# Side-chain replacements in a minibinder against an ArsR-type protein

A tyrosine near the N terminus was the only aromatic residue at a target site otherwise rich in leucine and isoleucine. The target was an HTH arsR-type domain-containing protein from Bacillota, and the sequence used may represent one domain of it.

Target sequence: MLNYEKNAEVLKALAHPIRIKILKELITRGACNVTQIVDILGIPQSTVSQHLSKMKSQKLIMNDRKGLEVYYSAQNKTINSIVEILLDLKILIVSKN

Starting minibinder, 87 residues: NIPLPGEELYIITLETGKEKEIHEVFAKNDVEALLKGLLALRAFVKAQPDPVFIVNFDIRHGDEVARMLADATKEGKDTFVELEILN

Predicted starting complex, target first:
Amino acid sequence: MLNYEKNAEVLKALAHPIRIKILKELITRGACNVTQIVDILGIPQSTVSQHLSKMKSQKLIMNDRKGLEVYYSAQNKTINSIVEILLDLKILIVSKN
Amino acid sequence: NIPLPGEELYIITLETGKEKEIHEVFAKNDVEALLKGLLALRAFVKAQPDPVFIVNFDIRHGDEVARMLADATKEGKDTFVELEILN
């Protein structure tokens, strides 16, 4: 079976400025919990949580329990390299229907 | 080159108003092909003496098309590109 529809969903999940910012921070700083991401980005926690849920479902990030907190990390080297190049070239990714 | 197990051929086209490059790469999936295409795009942009318009940035799977449309503007200091995923 061809993987292109699943890969399209991954690419659509990348196609959001907030999600690119989250990935950049996780790549740069390492694993962060929700509170840290909220503080870094300065956006509402409910918004951060919605983006994290989408990113986790598409495996852009992983979570790990560390004590009583859940930490998120960017562990996919291919995705991380894509993000680094996009930011270096200042490219926006958009989905078309 | 010879594809590794599970790799498929992708054709990557990079085009400005003056130059066109075609790269044949093997990749396991569209996400890996995107990475390889972006690496080629970055190398191409960095080799240019001045900021460039990217007129076309396209990635095609051997039996179907996964296309990324690039539209770069010389209005400022940045390259702007829209990527399109064809179904």

All structures and changes in binding were computational predictions, and none was measured. Each candidate was made from the best design so far and compared with it.

In the starting model, the binder's helix lay against target residues Asn7, Val10 and Leu11 and along the target helix from Thr78 to Leu89. The binder's fifth strand reached target Leu11, Ile93, Val94 and Lys96.

## The binder helix and its neighbours

Candidate 1 carried V31Y/R42W. Binder Val31 had rested against target Asn7, Val10 and Leu11, and binder Arg42 against target Ile85 and Leu89. The pair was predicted to diminish binding greatly. No reliable complex emerged, perhaps because the large rings did not fit between the helices.

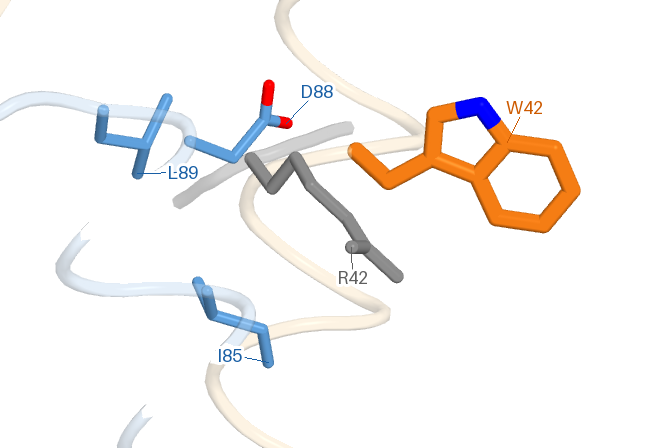
R42W is overlaid on the earlier pose near target Ile85, Asp88 and Leu89, with the old side chain gray, the new one orange and target residues blue. These views use one predicted model apiece and draw its polar contacts as dashes; the text counts only contacts that most of the models share.

In L35Y/L38H/D78E, binder Leu35 had touched target Thr78, Ser81 and Ile82, binder Leu38 had touched target Ile82, Ile85 and Leu86, and binder Asp78 had no stable partner. Predicted binding diminished sharply. The binder could not be placed with confidence, and polar rings may have been poor substitutes for leucines on this largely aliphatic surface.

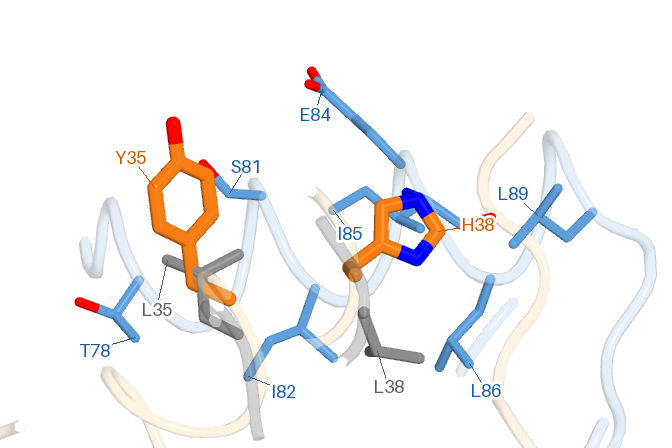
L35Y/L38H is overlaid on the earlier pose beside target Thr78, Ser81, Ile82, Ile85 and Leu86.

D30Q/V31Q/L83W altered binder Asp30, which grazed target Tyr4 and Asn7, binder Val31 beside target Val10, and binder Leu83 against target Ile93. This candidate was predicted to diminish binding. Its pose was uncertain, so no contacts were available to explain the loss.

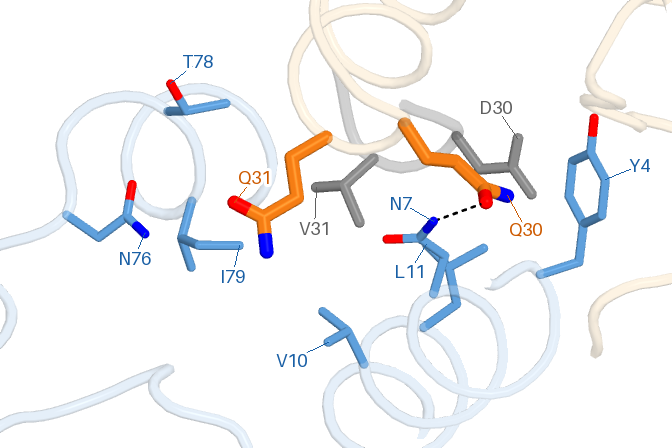
D30Q/V31Q is shown near target Tyr4, Asn7, Val10 and Leu11.

V45N/I85E replaced binder Val45, which met target Leu89, and binder Ile85, which met target Leu11. Together they were predicted to diminish binding substantially. No dependable arrangement was found. Placing an amide and a carboxylate against leucines may have cost them hydration without supplying polar partners.

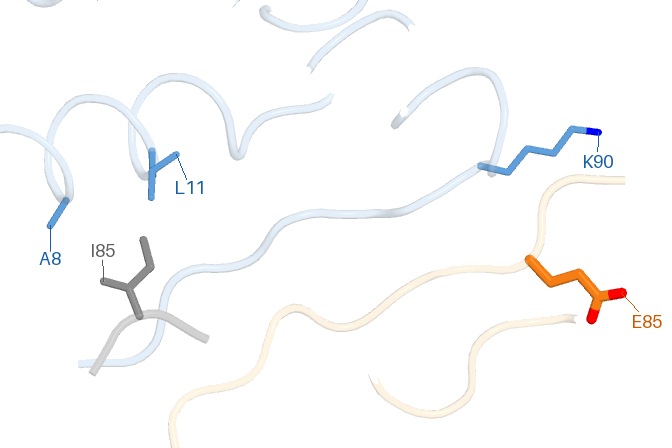
I85E is overlaid on the earlier pose near target Ala8, Leu11 and Lys90.

Candidate 5, D30L/R42N, changed the binder aspartate that skimmed target Tyr4 and Asn7 and the arginine lying across target Ile85 and Leu89. Modelled binding diminished greatly, and the complex was poorly defined. Asparagine lacks the long aliphatic stem through which arginine can cover hydrophobic residues, a possible cause that was not tested alone.

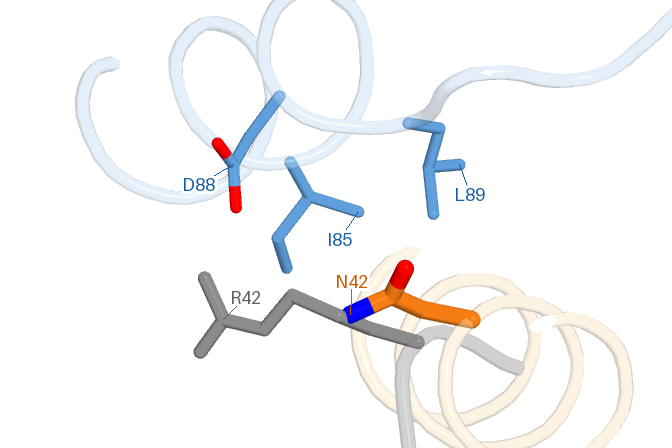
R42N is shown with target Ile85, Asp88 and Leu89.

V31R/L35M involved binder Val31, on target Asn7, Val10 and Leu11, and binder Leu35, on target Thr78, Ser81 and Ile82. The replacements were predicted to diminish binding severely. No trustworthy pose resulted, and the longer, more flexible side chains may have fitted less well than the compact originals.

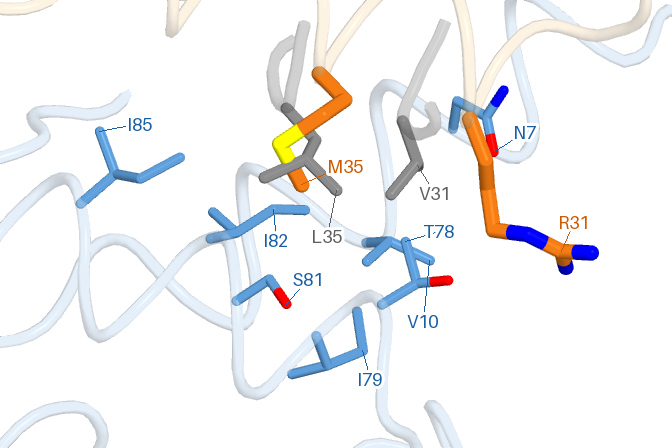
V31R/L35M is shown among target Asn7, Val10, Thr78, Ser81 and Ile82.

## The binder strands and the flank of the helix

E64D/E82M/I85V lay entirely in the binder's strands. Binder Glu64 had no persistent contact, while binder Glu82 and Ile85 touched target Val94 and Leu11, respectively. Predicted binding was essentially unchanged, and the starting design was retained. Binder Asp64 reached target Tyr4, whereas binder Met82 only brushed target Leu92 and Val94. Binder Val85 still met target Leu11, suggesting that a smaller hydrophobic residue sufficed there.

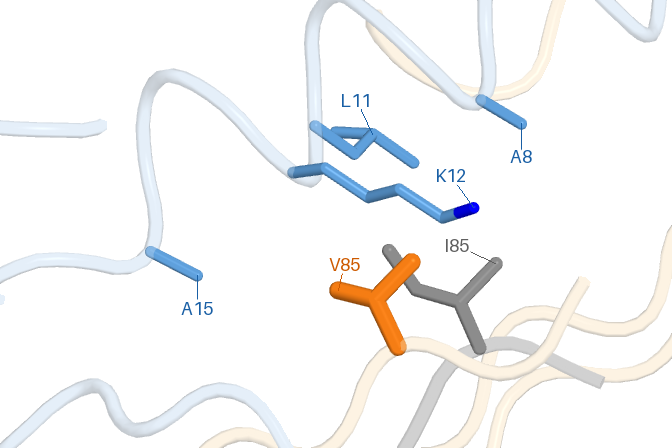
I85V is shown with target Ala8, Leu11, Lys12 and Ala15.

L35F/L41P/L83F exchanged binder leucines that had faced, in order, the target patch around Ile82, target Leu89 and target Ile93. The combination was predicted to diminish binding greatly, and its placement was unresolved. Proline lacks a backbone amide hydrogen and may have disrupted the helix, although either phenylalanine could also have contributed.

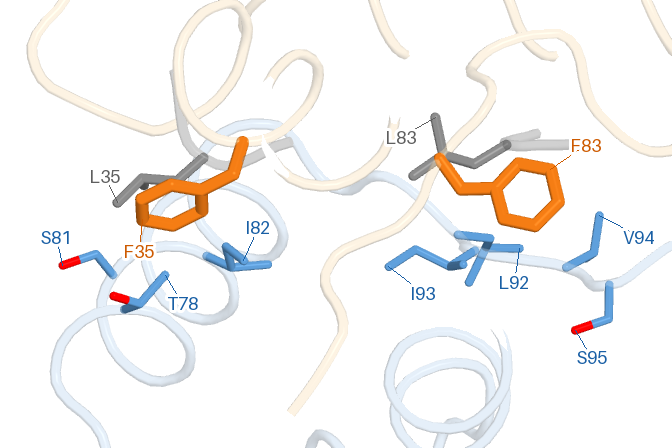
L35F/L83F is overlaid on the earlier pose near target Thr78, Ser81, Ile82 and Ile93.

In D78W/V81F, binder Asp78 had lacked a steady partner and binder Val81 had only grazed target Ile93. Binding was predicted to stay about the same, and neither replacement was kept. In a shifted pose, binder Trp78 lay against target Leu89, Lys90 and Ile91, binder Phe81 against target Ile93 and Val94, and binder Phe80 against target Leu86. Loss of the salt bridge between binder Lys46 and target Asp88 may have offset this added packing.

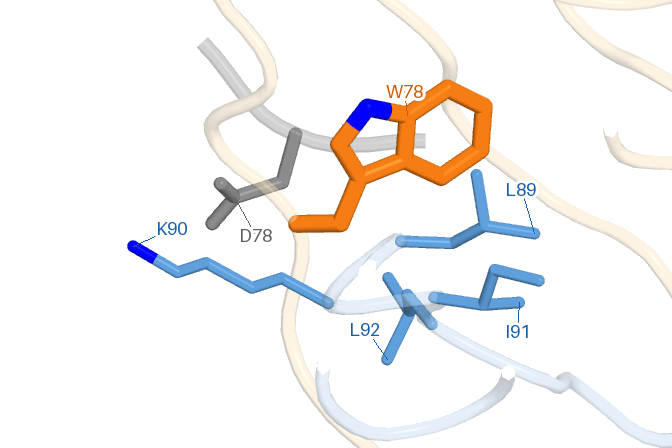
D78W is shown beside target Leu89, Lys90, Ile91 and Leu92.

Candidate 10 carried D30F/L41F/E64D. Binder Asp30 had lightly touched target Tyr4 and Asn7, binder Leu41 had met target Leu89, and binder Glu64 had no lasting contact. The set was predicted to boost binding and became the best design so far. Binder Phe30 covered target Asn7 and Leu11, binder Phe41 spanned target Leu89 and Ile91, and binder Asp64 hydrogen-bonded to target Tyr4. Binder Val81 and Glu82 also gained contacts, while binder Val45 left target Leu89. The rings plausibly buried more hydrophobic surface, but no replacement was isolated.

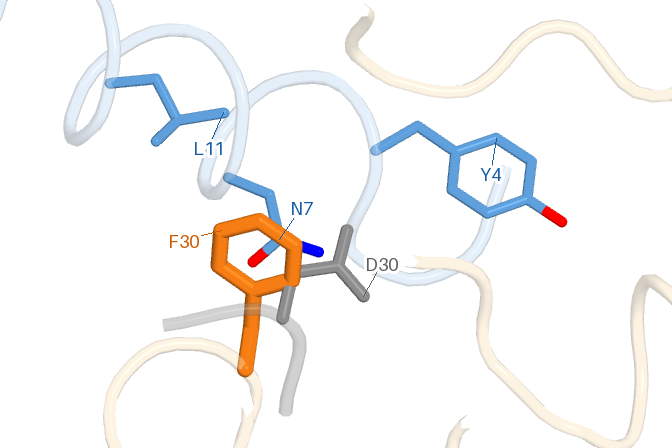
D30F is shown with target Tyr4, Asn7 and Leu11.

## The middle of the helix and the fifth strand

On this new background, L34V/R42Y changed binder Leu34, which touched target Ile82, and binder Arg42, which now paired with target Asp88 while covering target Ile85 and Leu89. Predicted binding diminished steeply. No reliable pose was obtained. Tyrosine could not have preserved the salt bridge, and the shorter valine may have left a gap.

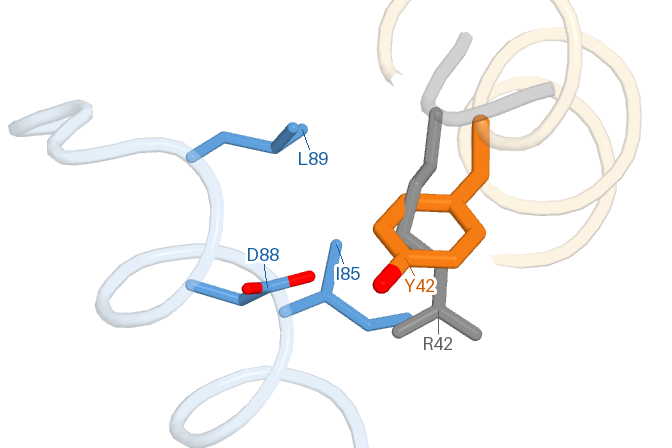
R42Y is overlaid on the earlier pose beside target Ile85, Asp88 and Leu89.

L38F/F80L/L86F affected binder Leu38, seated on target Ile82, Ile85 and Leu86, and binder Phe80, which skimmed target Lys96. Binder Leu86 had lain along target Lys90, Ile91 and Leu92, with a backbone hydrogen bond to the lysine. The candidate was predicted to diminish binding greatly. Its geometry was uncertain, though a ring at binder position 38 might have held the helices apart.

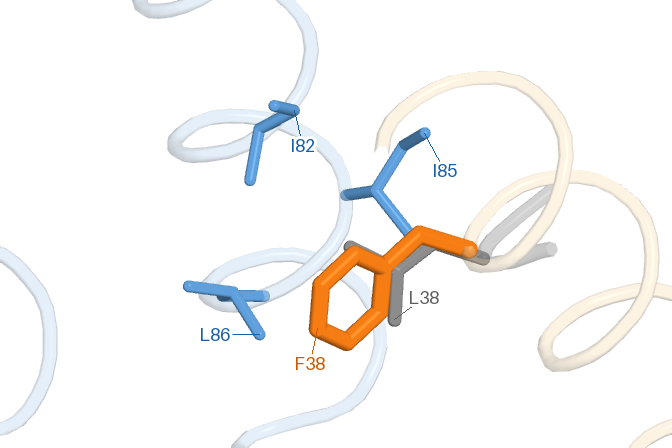
L38F is shown against target Ile82, Ile85 and Leu86.

D78E/F80D replaced binder Asp78 and Phe80, which made only glancing contact with target Tyr4 and Lys96, respectively. The pair was predicted to diminish binding. Binder Glu78 found no stable partner, but binder Asp80 formed a salt bridge with target Lys12 and a backbone hydrogen bond with target Lys96. Binder His61 also engaged target Tyr4, while binder Arg42 lost target Leu89. The new polar contacts may not have repaid the loss of hydrophobic packing.

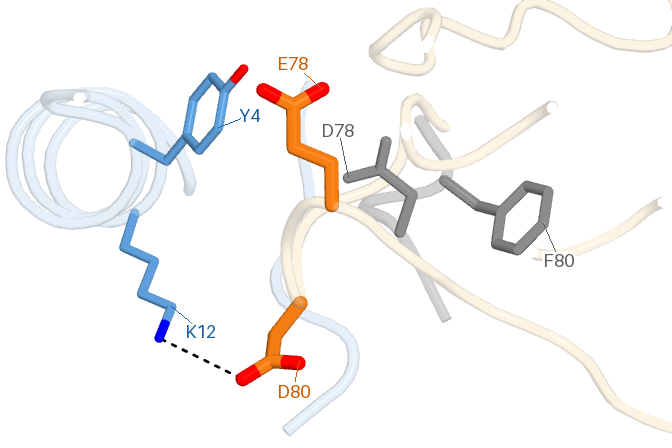
D78E/F80D is shown near target Tyr4 and Lys12, with the old binder overlaid on the new pose.

F30D/R42Y/F80V changed binder Phe30 on target Asn7 and Leu11, binder Arg42 on target Ile85, Asp88 and Leu89, and binder Phe80 at the edge of target Lys96. Computed binding diminished sharply, with no well-defined complex. Removing both the ring over target Leu11 and the charge opposite target Asp88 was a plausible cause.

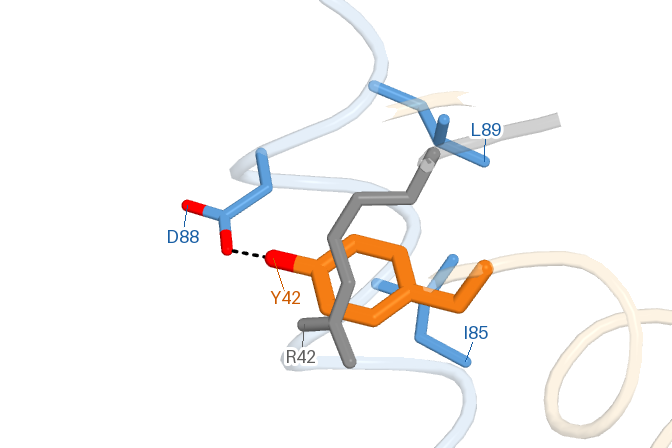
R42Y is shown near target Ile85, Asp88 and Leu89.

F41D/R42W altered adjacent binder residues: the phenylalanine touching target Leu89 and Ile91, and the arginine paired with target Asp88. They were predicted to diminish binding by a wide margin. The pose was again unreliable. Adding a negative charge while removing a positive one probably suited neither the target aspartate nor its hydrophobic surroundings.

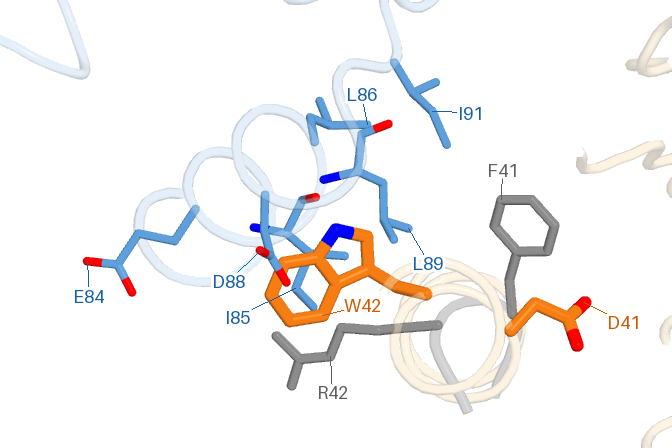
F41D/R42W is overlaid on the earlier pose beside target Ile85, Asp88, Leu89 and Ile91.

## The binder's C terminus, fourth strand and helix face

Candidate 16 carried A72V/L86I. Binder Ala72 had no regular target contact, whereas binder Leu86 lay along target Lys90, Ile91 and Leu92 and hydrogen-bonded to the lysine's backbone. The pair was predicted to boost binding greatly and was carried forward. Neither new residue touched the target steadily, but the pose shifted. Binder Leu34 and Met68 gained target Leu11, and binder Asp78 formed a salt bridge with target Lys90. Binder Leu38, Arg42 and Lys46 lost target Leu86, Ile85 and Asp88, respectively. The effect was presumably indirect, through a different seating of the binder, and could not be assigned to either replacement.

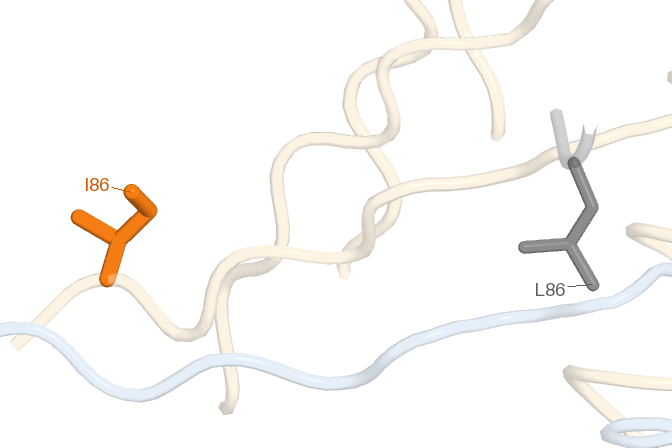
L86I is shown with the old binder overlaid on the new pose and no target residue near enough to draw.

V31E/D64A changed binder Val31, now against target Val10, Thr78 and Ile79, and binder Asp64, against target Tyr4. Predicted binding was little altered, and the pair was not adopted. Binder Glu31 kept only target Val10, and binder Ala64 still met the tyrosine. Position 31 may have been more tolerant in this pose, or the earlier losses may have owed more to the accompanying replacements.

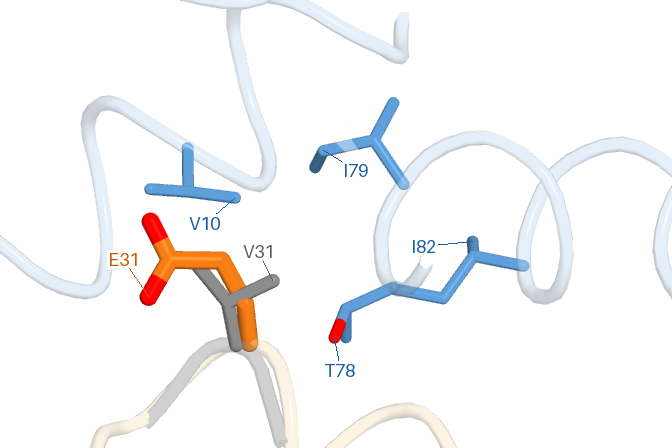
V31E is shown among target Val10, Thr78, Ile79 and Ile82.

In L38V/V65I, binder Leu38 had rested on target Ile82 and Ile85, and binder Val65 had brushed target Tyr4. The candidate was predicted to diminish binding. Binder Val38 kept both isoleucines and binder Arg42 regained target Ile85, but binder Ile65 had no steady partner. Binder Val81 lost its backbone hydrogen bond to target Lys90, and binder Glu84 and Ile85 lost target Val94 and Ile93, respectively. A small change in helix packing may have loosened the neighbouring strand.

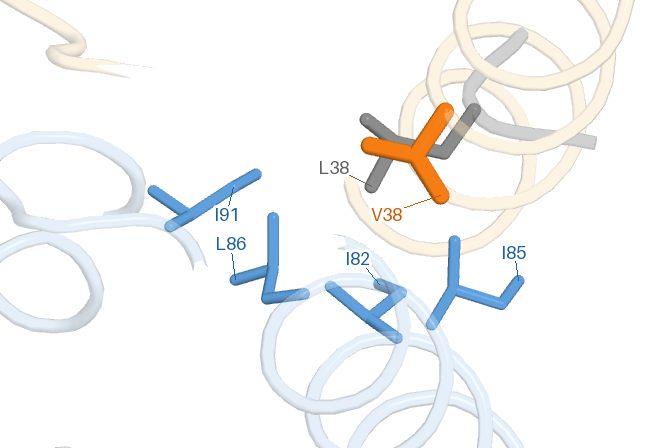
L38V is shown with target Ile82, Ile85, Leu86 and Ile91.

## The interface as a whole

The best design overall was candidate 16, which differed from the start by D30F/L41F/E64D/A72V/L86I and was predicted to bind far better.

Final sequence: NIPLPGEELYIITLETGKEKEIHEVFAKNFVEALLKGLLAFRAFVKAQPDPVFIVNFDIRHGDDVARMLADVTKEGKDTFVELEIIN

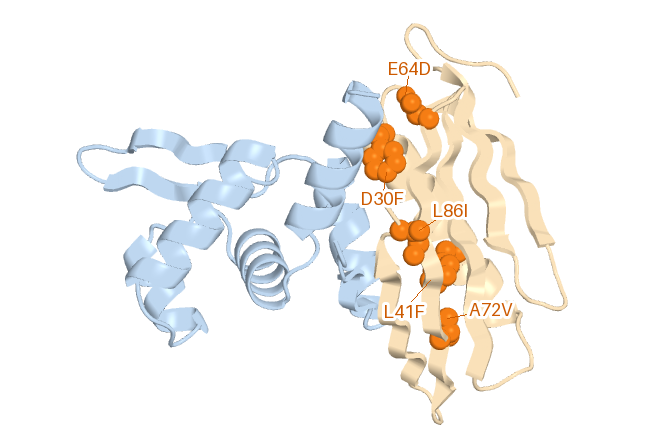
The whole final complex is shown with the target pale blue, the binder pale orange and the side chains that differ from the start as orange spheres.

The predictions favored a binder helix with an aliphatic centre and aromatic flanks. Binder Leu34, Leu35, Leu38 and Leu39 covered the target surface around Ile82 and Ile85, with binder Phe30 over target Asn7 and Leu11 and binder Phe41 over target Leu89. Binder Arg42 supplied both a charge for target Asp88 and packing for target Leu89.

They also favored pairing with the target's C-terminal strand. Hydrophobic binder residues Val81, Leu83 and Ile85 made backbone hydrogen bonds along target Lys90, Leu92 and Val94 while covering target Ile91, Ile93 and Leu11. Binder Met68 added packing on target Leu11, and binder Asp78 paired with target Lys90. Binder Val72 and Ile86 were favored together despite lacking steady contacts, and either aspartate or alanine at binder position 64 appeared acceptable beside target Tyr4.

The predictions disfavored every candidate that replaced binder Leu34, Leu35, Leu38, Arg42 or Leu83, as well as those with proline or aspartate at binder position 41 or polar residues at binder positions 45 and 85. Because replacements always came in groups, these preferences remained inferences for any single position.